User: A tyrosine on a strand of the flavin reductase like domain-containing protein from Bacillales meets several CDR2 residues of this nanobody.

The target is: MSNVSAEENKPNQLVSSEEFRNVIGHFASGVSIITVRESEVNYGITASAVSSVSLEPPMLLICANKSTGTCHAISKAGSFTVNILAENQIDLALQFARANTDKFQDINMSYGELGNPVLNDTLAQIECRVVEEVTGGTHSVFLAEVQTAKAAEKDPLVYFRGKFGEFNQTSR

The starting binder is: QVQLQESGGGLVQPGGSLRLSCAASGDISSFNIMGWYRQSPGKQRELVATIIGMGFLDHVYSVKGRFTISRENAKNAWYLQMNSLKPEDTGVYYCHAEGYTGTESWGQGTQVTVSS

Here is the predicted structure of the unmutated complex.
Amino acid sequence: MSNVSAEENKPNQLVSSEEFRNVIGHFASGVSIITVRESEVNYGITASAVSSVSLEPPMLLICANKSTGTCHAISKAGSFTVNILAENQIDLALQFARANTDKFQDINMSYGELGNPVLNDTLAQIECRVVEEVTGGTHSVFLAEVQTAKAAEKDPLVYFRGKFGEFNQTSR
Amino acid sequence: QVQLQESGGGLVQPGGSLRLSCAASGDISSFNIMGWYRQSPGKQRELVATIIGMGFLDHVYSVKGRFTISRENAKNAWYLQMNSLKPEDTGVYYCHAEGYTGTESWGQGTQVTVSS
Repeated sequence: MSNVSAEENKPNQLVSSEEFRNVIGHFASGVSIITVRESEVNYGITASAVSSVSLEPPMLLICANKSTGTCHAISKAGSFTVNILAENQIDLALQFARANTDKFQDINMSYGELGNPVLNDTLAQIECRVVEEVTGGTHSVFLAEVQTAKAAEKDPLVYFRGKFGEFNQTSR
Repeated sequence: QVQLQESGGGLVQPGGSLRLSCAASGDISSFNIMGWYRQSPGKQRELVATIIGMGFLDHVYSVKGRFTISRENAKNAWYLQMNSLKPEDTGVYYCHAEGYTGTESWGQGTQVTVSS
């Protein structure tokens, strides 16, 4: 009886959140802070779900939890900045992961071409206009066109299996 | 409204260990931050250890290397393992949680006393 686990075909038979968190954490990622200004208030949240989408036109996507103030602010503003973190910016990542503090106090930032915060000391800054917002479970996926992009000559903050790390270039 | 209840406190001799537990009345996947704070007499409440959500991934941070925080989603609980305890660790320990909108939840506290 090779299908003794016939329950595999049940409509709600999904991997557990705990198993999925463990497995997906094996996909190493950079760490970013998504920033937006809406109604004269600055919002930001630490995120790892950033992906390139297209070169022509230049597009990317981000995922943000629908329950956060930052997600709602992006929906209203129609734009955001992706601030990719450098290796020495763990404290900044932790600061923007919290919701109940003044995240922008003492932050070296400016406002970009789209009016959103740009965190000046980060590895890269990408200013984006939202094209489409799609629901993915608890999150919104924002598909966006890239207005501006610049990078500094710094090493990235890496995230792997729940730990921050460094990038070590291979000799090959 | 999720309620938090600490357990596992008590009297221990220097060098001993304790494991504190925080039981939540609801699903802890709704929390972005889970942690432990302590308060000694006459002092401000201070962070001891925390788990901070980073999208799907957690960052674990502890102020002292002797203390380790962990969580168990299936039991709606998180823990503080305290090893090599010193008299300076005496205080009331509170579990703490923060949701994605910044709403905080606190436990009632459990006493830890380290003395010979």

How do they fit together?

Reply: Around that tyrosine, target Tyr159, CDR2 covers a largely nonpolar surface. CDR1 meets target Ala97 and Arg98, while CDR3 reaches the target loops bearing Ser67 and Asn100. All structures here are predicted, and the binding outcomes are computed from them rather than measured. Numbering is sequential along each chain, not by an antibody scheme.

User: Could mutating binder Phe56 to Tyr weaken the interaction?

Reply: Yes, it is predicted to. In CDR2, Phe56 rests against target Phe20, Ile24 and His139, and its backbone hydrogen-bonds to target Arg21. The tyrosine candidate cannot be placed reliably, so a poorly accommodated hydroxyl is only a guess. The start remains the running best.

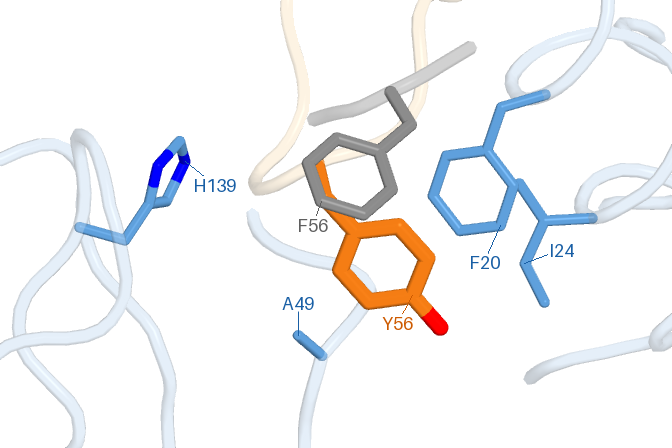
Phe56 to Tyr, with the old side chain gray, the new one orange, and target Phe20, Ile24 and His139 blue. In every panel, a dashed line is a polar contact in that particular model; the description keeps to bonds found in a majority of the models.

User: Should Met54 to Phe with Phe56 to Leu go into affinity maturation?

Reply: Yes; the pair boosts predicted binding and becomes the running best. In CDR2, Phe54 keeps methionine's contacts with target Thr46, Tyr159 and Phe164, where a ring may suit the aromatic neighbors. Leu56 keeps the backbone bond but loses the packing, and binder His59 loses its backbone bond to target Tyr159. Neither mutation can be credited alone.

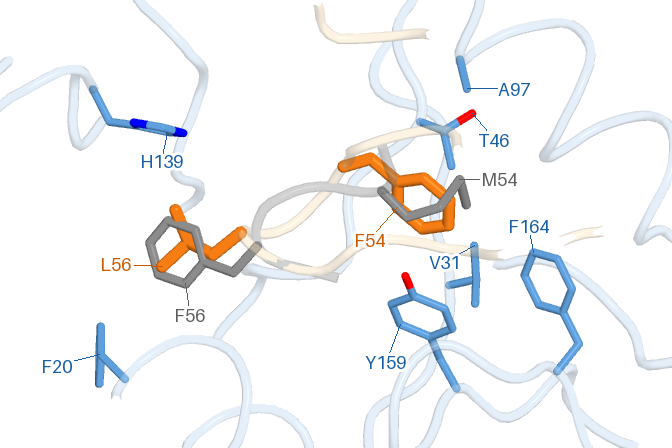
Met54 to Phe and Phe56 to Leu, with target Phe20, Thr46, His139, Tyr159 and Phe164.

User: Would the binder bind better or worse after Ile33 to Phe?

Reply: Better, by prediction, so it is carried forward. Both side chains lie against target Arg98 from CDR1, but an aromatic face may pair better with arginine's flat, charged group. The gain comes despite binder Glu98 losing a hydrogen bond to the backbone of target Asn100.

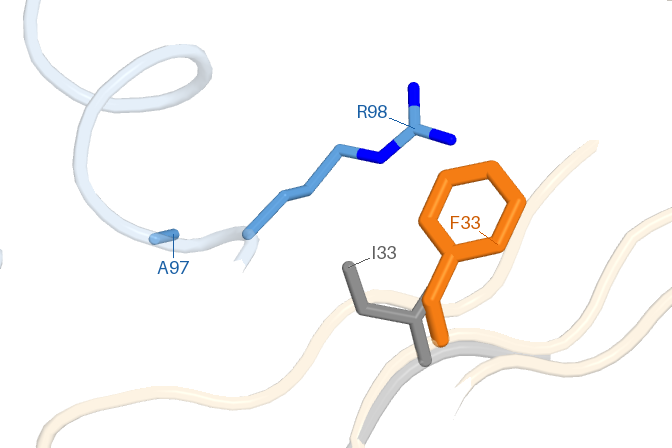
Ile33 to Phe, with target Ala97 and Arg98.

User: What's the binding outcome of Leu56 to Lys?

Reply: A large predicted reduction, so leucine stays. Its backbone bonds to target Arg21, whereas the lysine candidate has no dependable placement. A charge is plausibly costly beside this nonpolar patch.

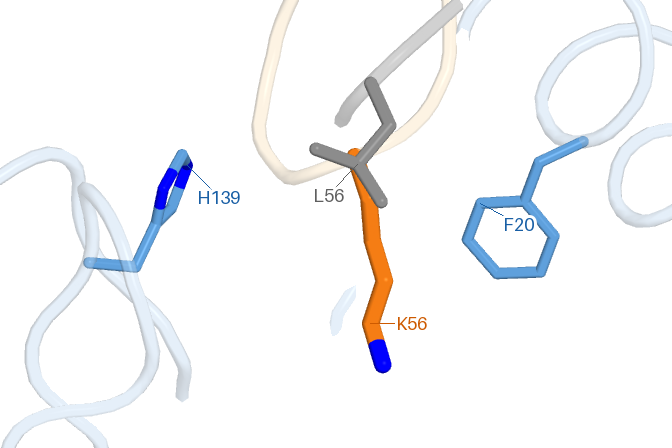
Leu56 to Lys, with target Phe20 and His139.

User: Does Gly55 to Glu bring stronger binding than the running best?

Reply: No, modelled binding weakens, and glycine stays. This CDR2 glycine only grazes target Ser48. Glutamate presses against target Ala47 and Ser48, and binder Leu56 gains contact with target Phe20. Partly burying an unpaired charge may cost more than those contacts return.

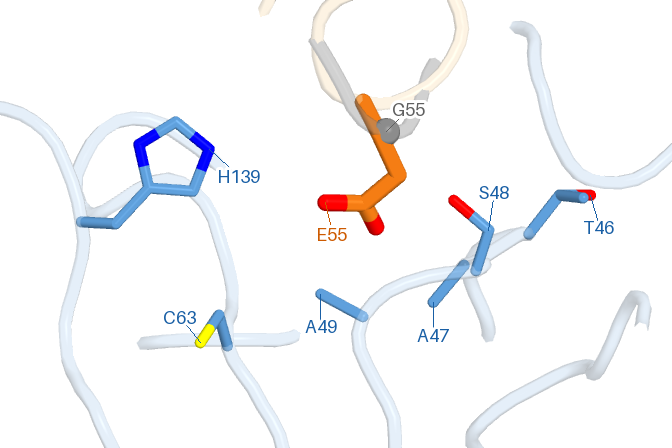
Gly55 to Glu, with target Thr46, Ala47, Ser48 and His139.

User: Would Ile52 to Ser together with Gly55 to Glu disrupt binding?

Reply: Yes, predicted binding falls sharply, and both are dropped. In CDR2, Ile52 lies against target Ala97 and Arg98; the new contacts are too uncertain to describe. Since Glu55 alone does less harm, losing isoleucine's nonpolar bulk probably adds to the damage.

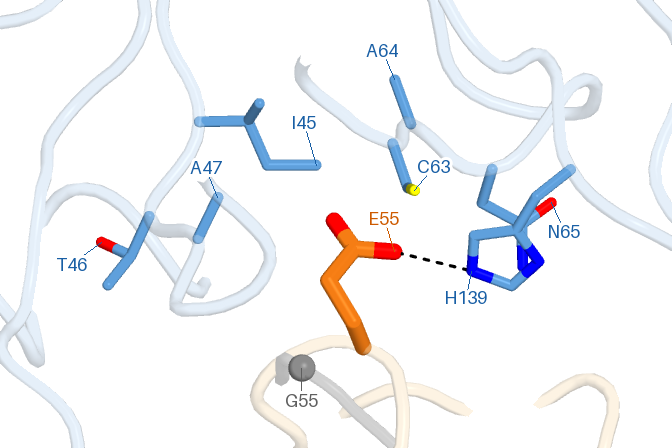
Gly55 to Glu, with target Thr46, Ala47, Cys63 and Asn65.

User: Could Ile52 to Val with Gly55 to Asn weaken the interaction?

Reply: Unlikely; it is expected to stay similar, and the running best stands. Val52 trades target Ala97 and Arg98 for Leu94, while Asn55 only brushes the surface around target Ser48. Binder His59 gains contact with target Lys163, and binder Val60 gains backbone bonds to target Gly162 and Lys163, but binder Leu56 loses its bond. These shifts may cancel.

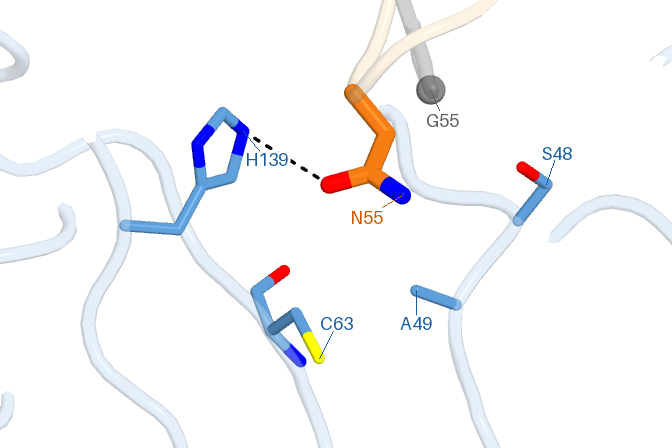
Gly55 to Asn, with target Ser48, Ala49, Cys63 and His139.

User: Should Ser29 to Asp go into affinity maturation?

Reply: Yes; it improves computed binding and joins the running best. This CDR1 serine has no consistent target contact, whereas aspartate forms a salt bridge with target Arg21. It may also ease the repulsion between that arginine and binder Arg71 in the framework.

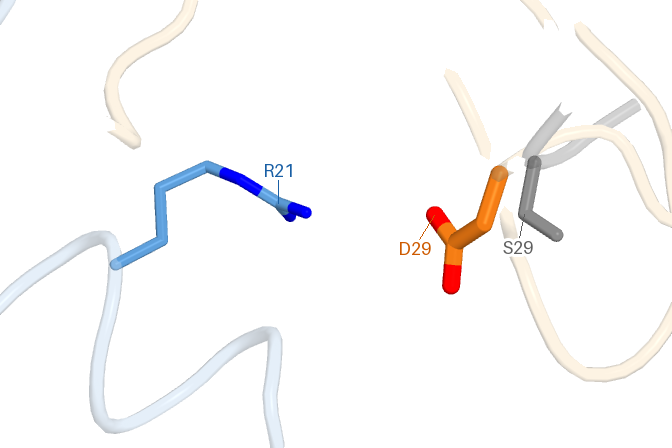
Ser29 to Asp, with target Arg21.

User: Would binding be better or worse after Glu98 to Asp?

Reply: Worse, the prediction suggests, so glutamate stays in CDR3. Either acid forms a salt bridge with target Arg98, but binder Ile52 shifts from that arginine to target Leu94. The shorter side chain may keep the bridge at the expense of nearby packing.

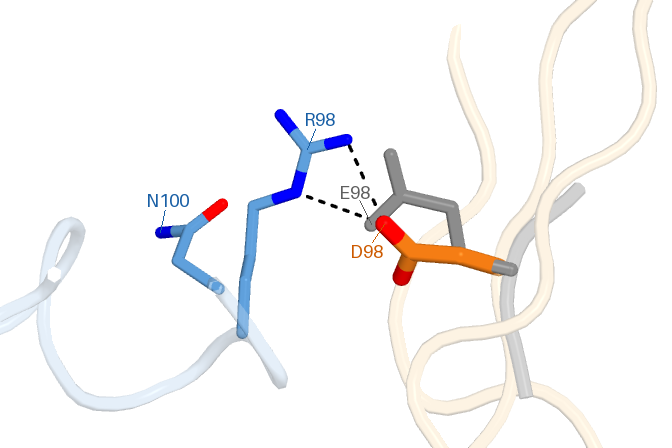
Glu98 to Asp, with target Arg98 and Asn100.

User: What's the outcome of Leu57 to Asp?

Reply: A reduction in predicted binding, so it is not kept. In CDR2, Leu57 spans target Arg21, Ile24, Gly25 and Tyr159. Aspartate retains only Tyr159 among these and adds a hydrogen bond to the backbone of target Gly162. Lost nonpolar coverage probably outweighs this bond and the contacts gained elsewhere.

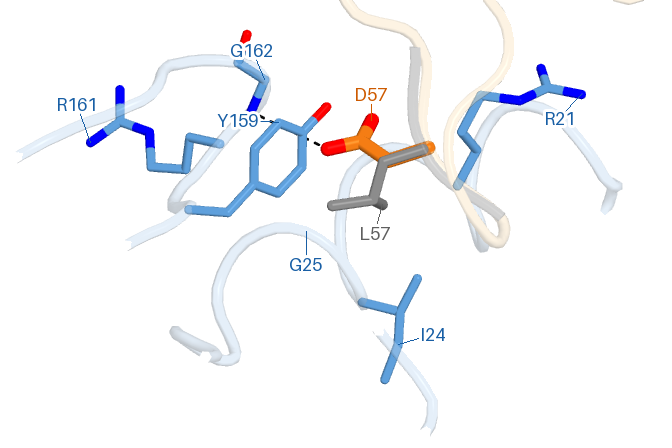
Leu57 to Asp, with target Arg21, Ile24, Gly25, Tyr159 and Gly162.

User: Does Phe33 to Leu with Ile52 to Val give stronger binding than the running best?

Reply: No, computed binding weakens, and neither is kept. Leu33 still touches target Arg98, while position 52 moves from that arginine to target Ala97. Thinner packing around the arginine could explain it, though either mutation might be responsible.

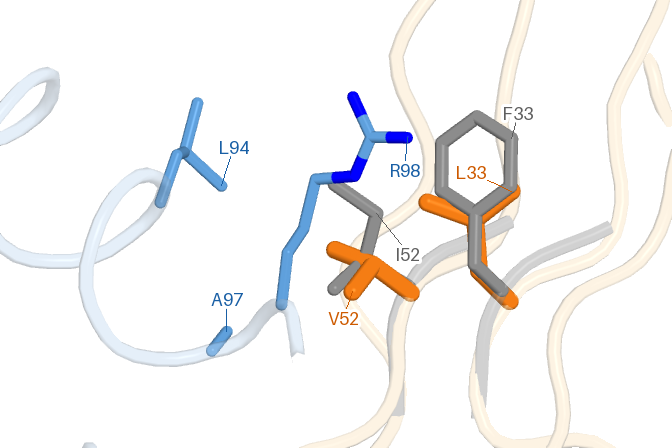
Phe33 to Leu and Ile52 to Val, with target Leu94, Ala97 and Arg98.

User: Would Gly102 to Ala with Thr103 to Asn disrupt binding?

Reply: No, modelled binding looks undisturbed, and the running best is unchanged. In CDR3, Ala102 exchanges a backbone bond to target Asn100 for contact with target Ala99, perhaps an even trade. Position 103 loses only a glancing touch on target Asn100.

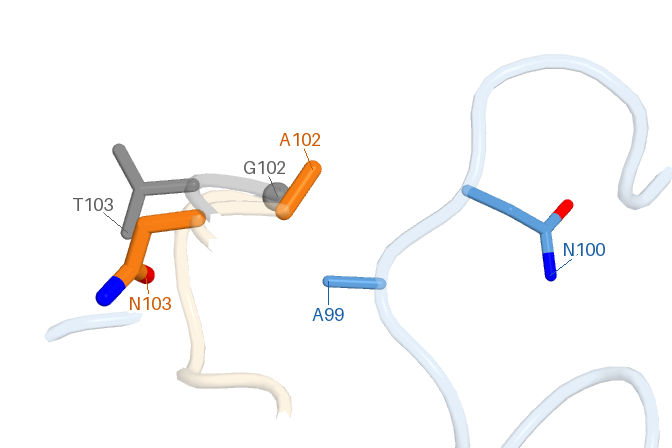
Gly102 to Ala and Thr103 to Asn, with target Ala99 and Asn100.

User: Could Leu56 to Phe weaken the interaction?

Reply: Unlikely; predicted binding is similar, so leucine stays. The ring regains target Phe20, Ile24 and His139 and keeps the backbone bond, yet the extra contacts bring no clear benefit. This hints that Phe54 drove the earlier paired gain, although other positions have since changed.

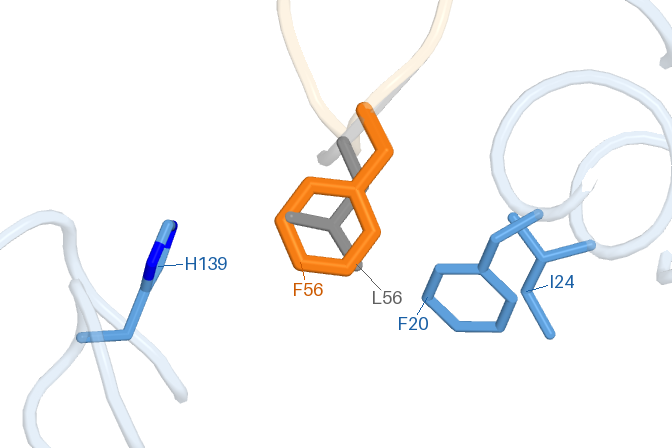
Leu56 to Phe, with target Phe20, Ile24 and His139.

User: Should Leu56 to Glu with Thr103 to Leu go into affinity maturation?

Reply: No; the pair severely undermines predicted binding. Glu56 touches target His139 but loses the backbone bond to target Arg21, and binder Asp29 loses its salt bridge too. Leu103 gives up threonine's faint contact. The charge at 56 is the likelier cause, given the lysine result, but it is not isolated.

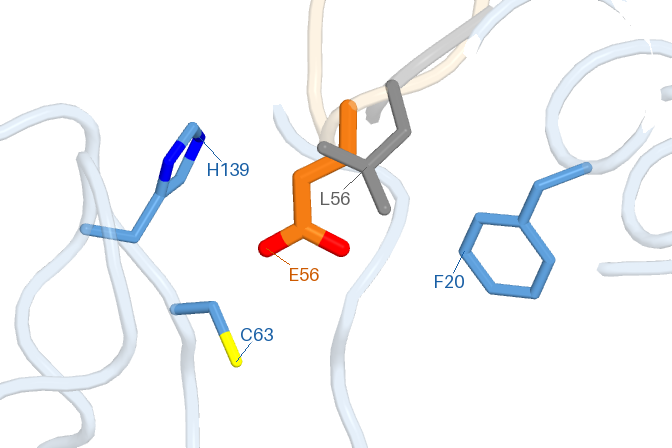
Leu56 to Glu, with target Phe20, Cys63 and His139.

User: Would the binder bind better or worse after Phe54 to Ser?

Reply: Far worse, by prediction, so serine is rejected. Phe54 nestles against target Thr46, Tyr159 and Phe164. The serine candidate's placement is uncertain, but a small polar group probably cannot fill that space.

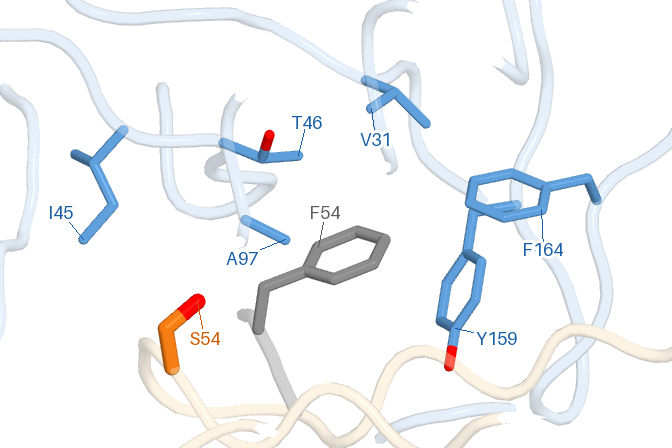
Phe54 to Ser, with target Thr46, Tyr159 and Phe164.

User: What's the binding outcome of Phe54 to Ile with Thr101 to Ser?

Reply: A predicted improvement, and both are kept. Ile54 retains target Tyr159 and Phe164, swaps Thr46 for Ala97, and adds a backbone hydrogen bond to Tyr159. In CDR3, position 101 skims target Ser67 and Ala99 before and after. The contacts point toward Ile54, though the two effects are not separated.

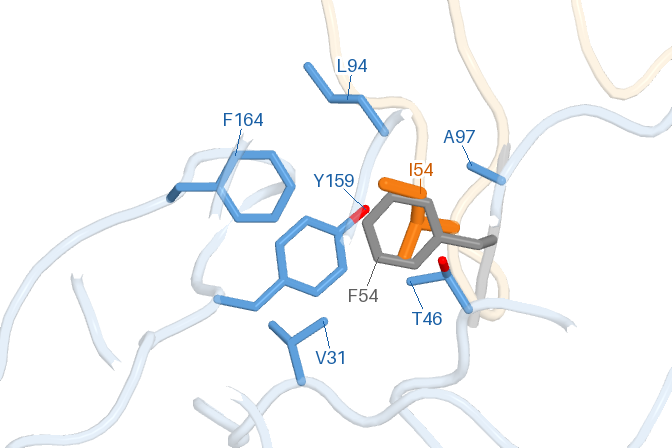
Phe54 to Ile, with target Thr46, Ala97, Tyr159 and Phe164.

User: Which candidate is best overall?

Reply: That last one, predicted to bind far better than the start. It carries Ser29 to Asp, Ile33 to Phe, Met54 to Ile, Phe56 to Leu and Thr101 to Ser.

Its sequence is: QVQLQESGGGLVQPGGSLRLSCAASGDIDSFNFMGWYRQSPGKQRELVATIIGIGLLDHVYSVKGRFTISRENAKNAWYLQMNSLKPEDTGVYYCHAEGYSGTESWGQGTQVTVSS

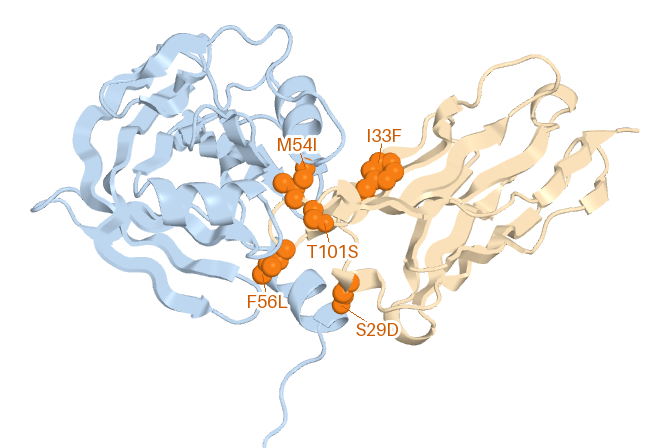
The final complex, with the target pale blue, the binder pale orange, and side chains that differ from the start as orange spheres.

User: What does this target want from a binder?

Reply: The predictions favor a nonpolar CDR2: a substantial side chain such as isoleucine at 54 against target Tyr159 and Phe164, leucine at 57, and leucine or phenylalanine at 56. Around target Arg98 they favor binder Phe33, Ile52 and the full reach of Glu98, while target Arg21 suits an aspartate at 29. Binder Tyr100 also contacts the target, but no candidate varies it.

They disfavor charges at 55, 56 and 57, tyrosine at 56, and serine at 54 and probably 52. Acids fare best where a target arginine pairs with them, and extra contacts alone do not ensure better predicted binding.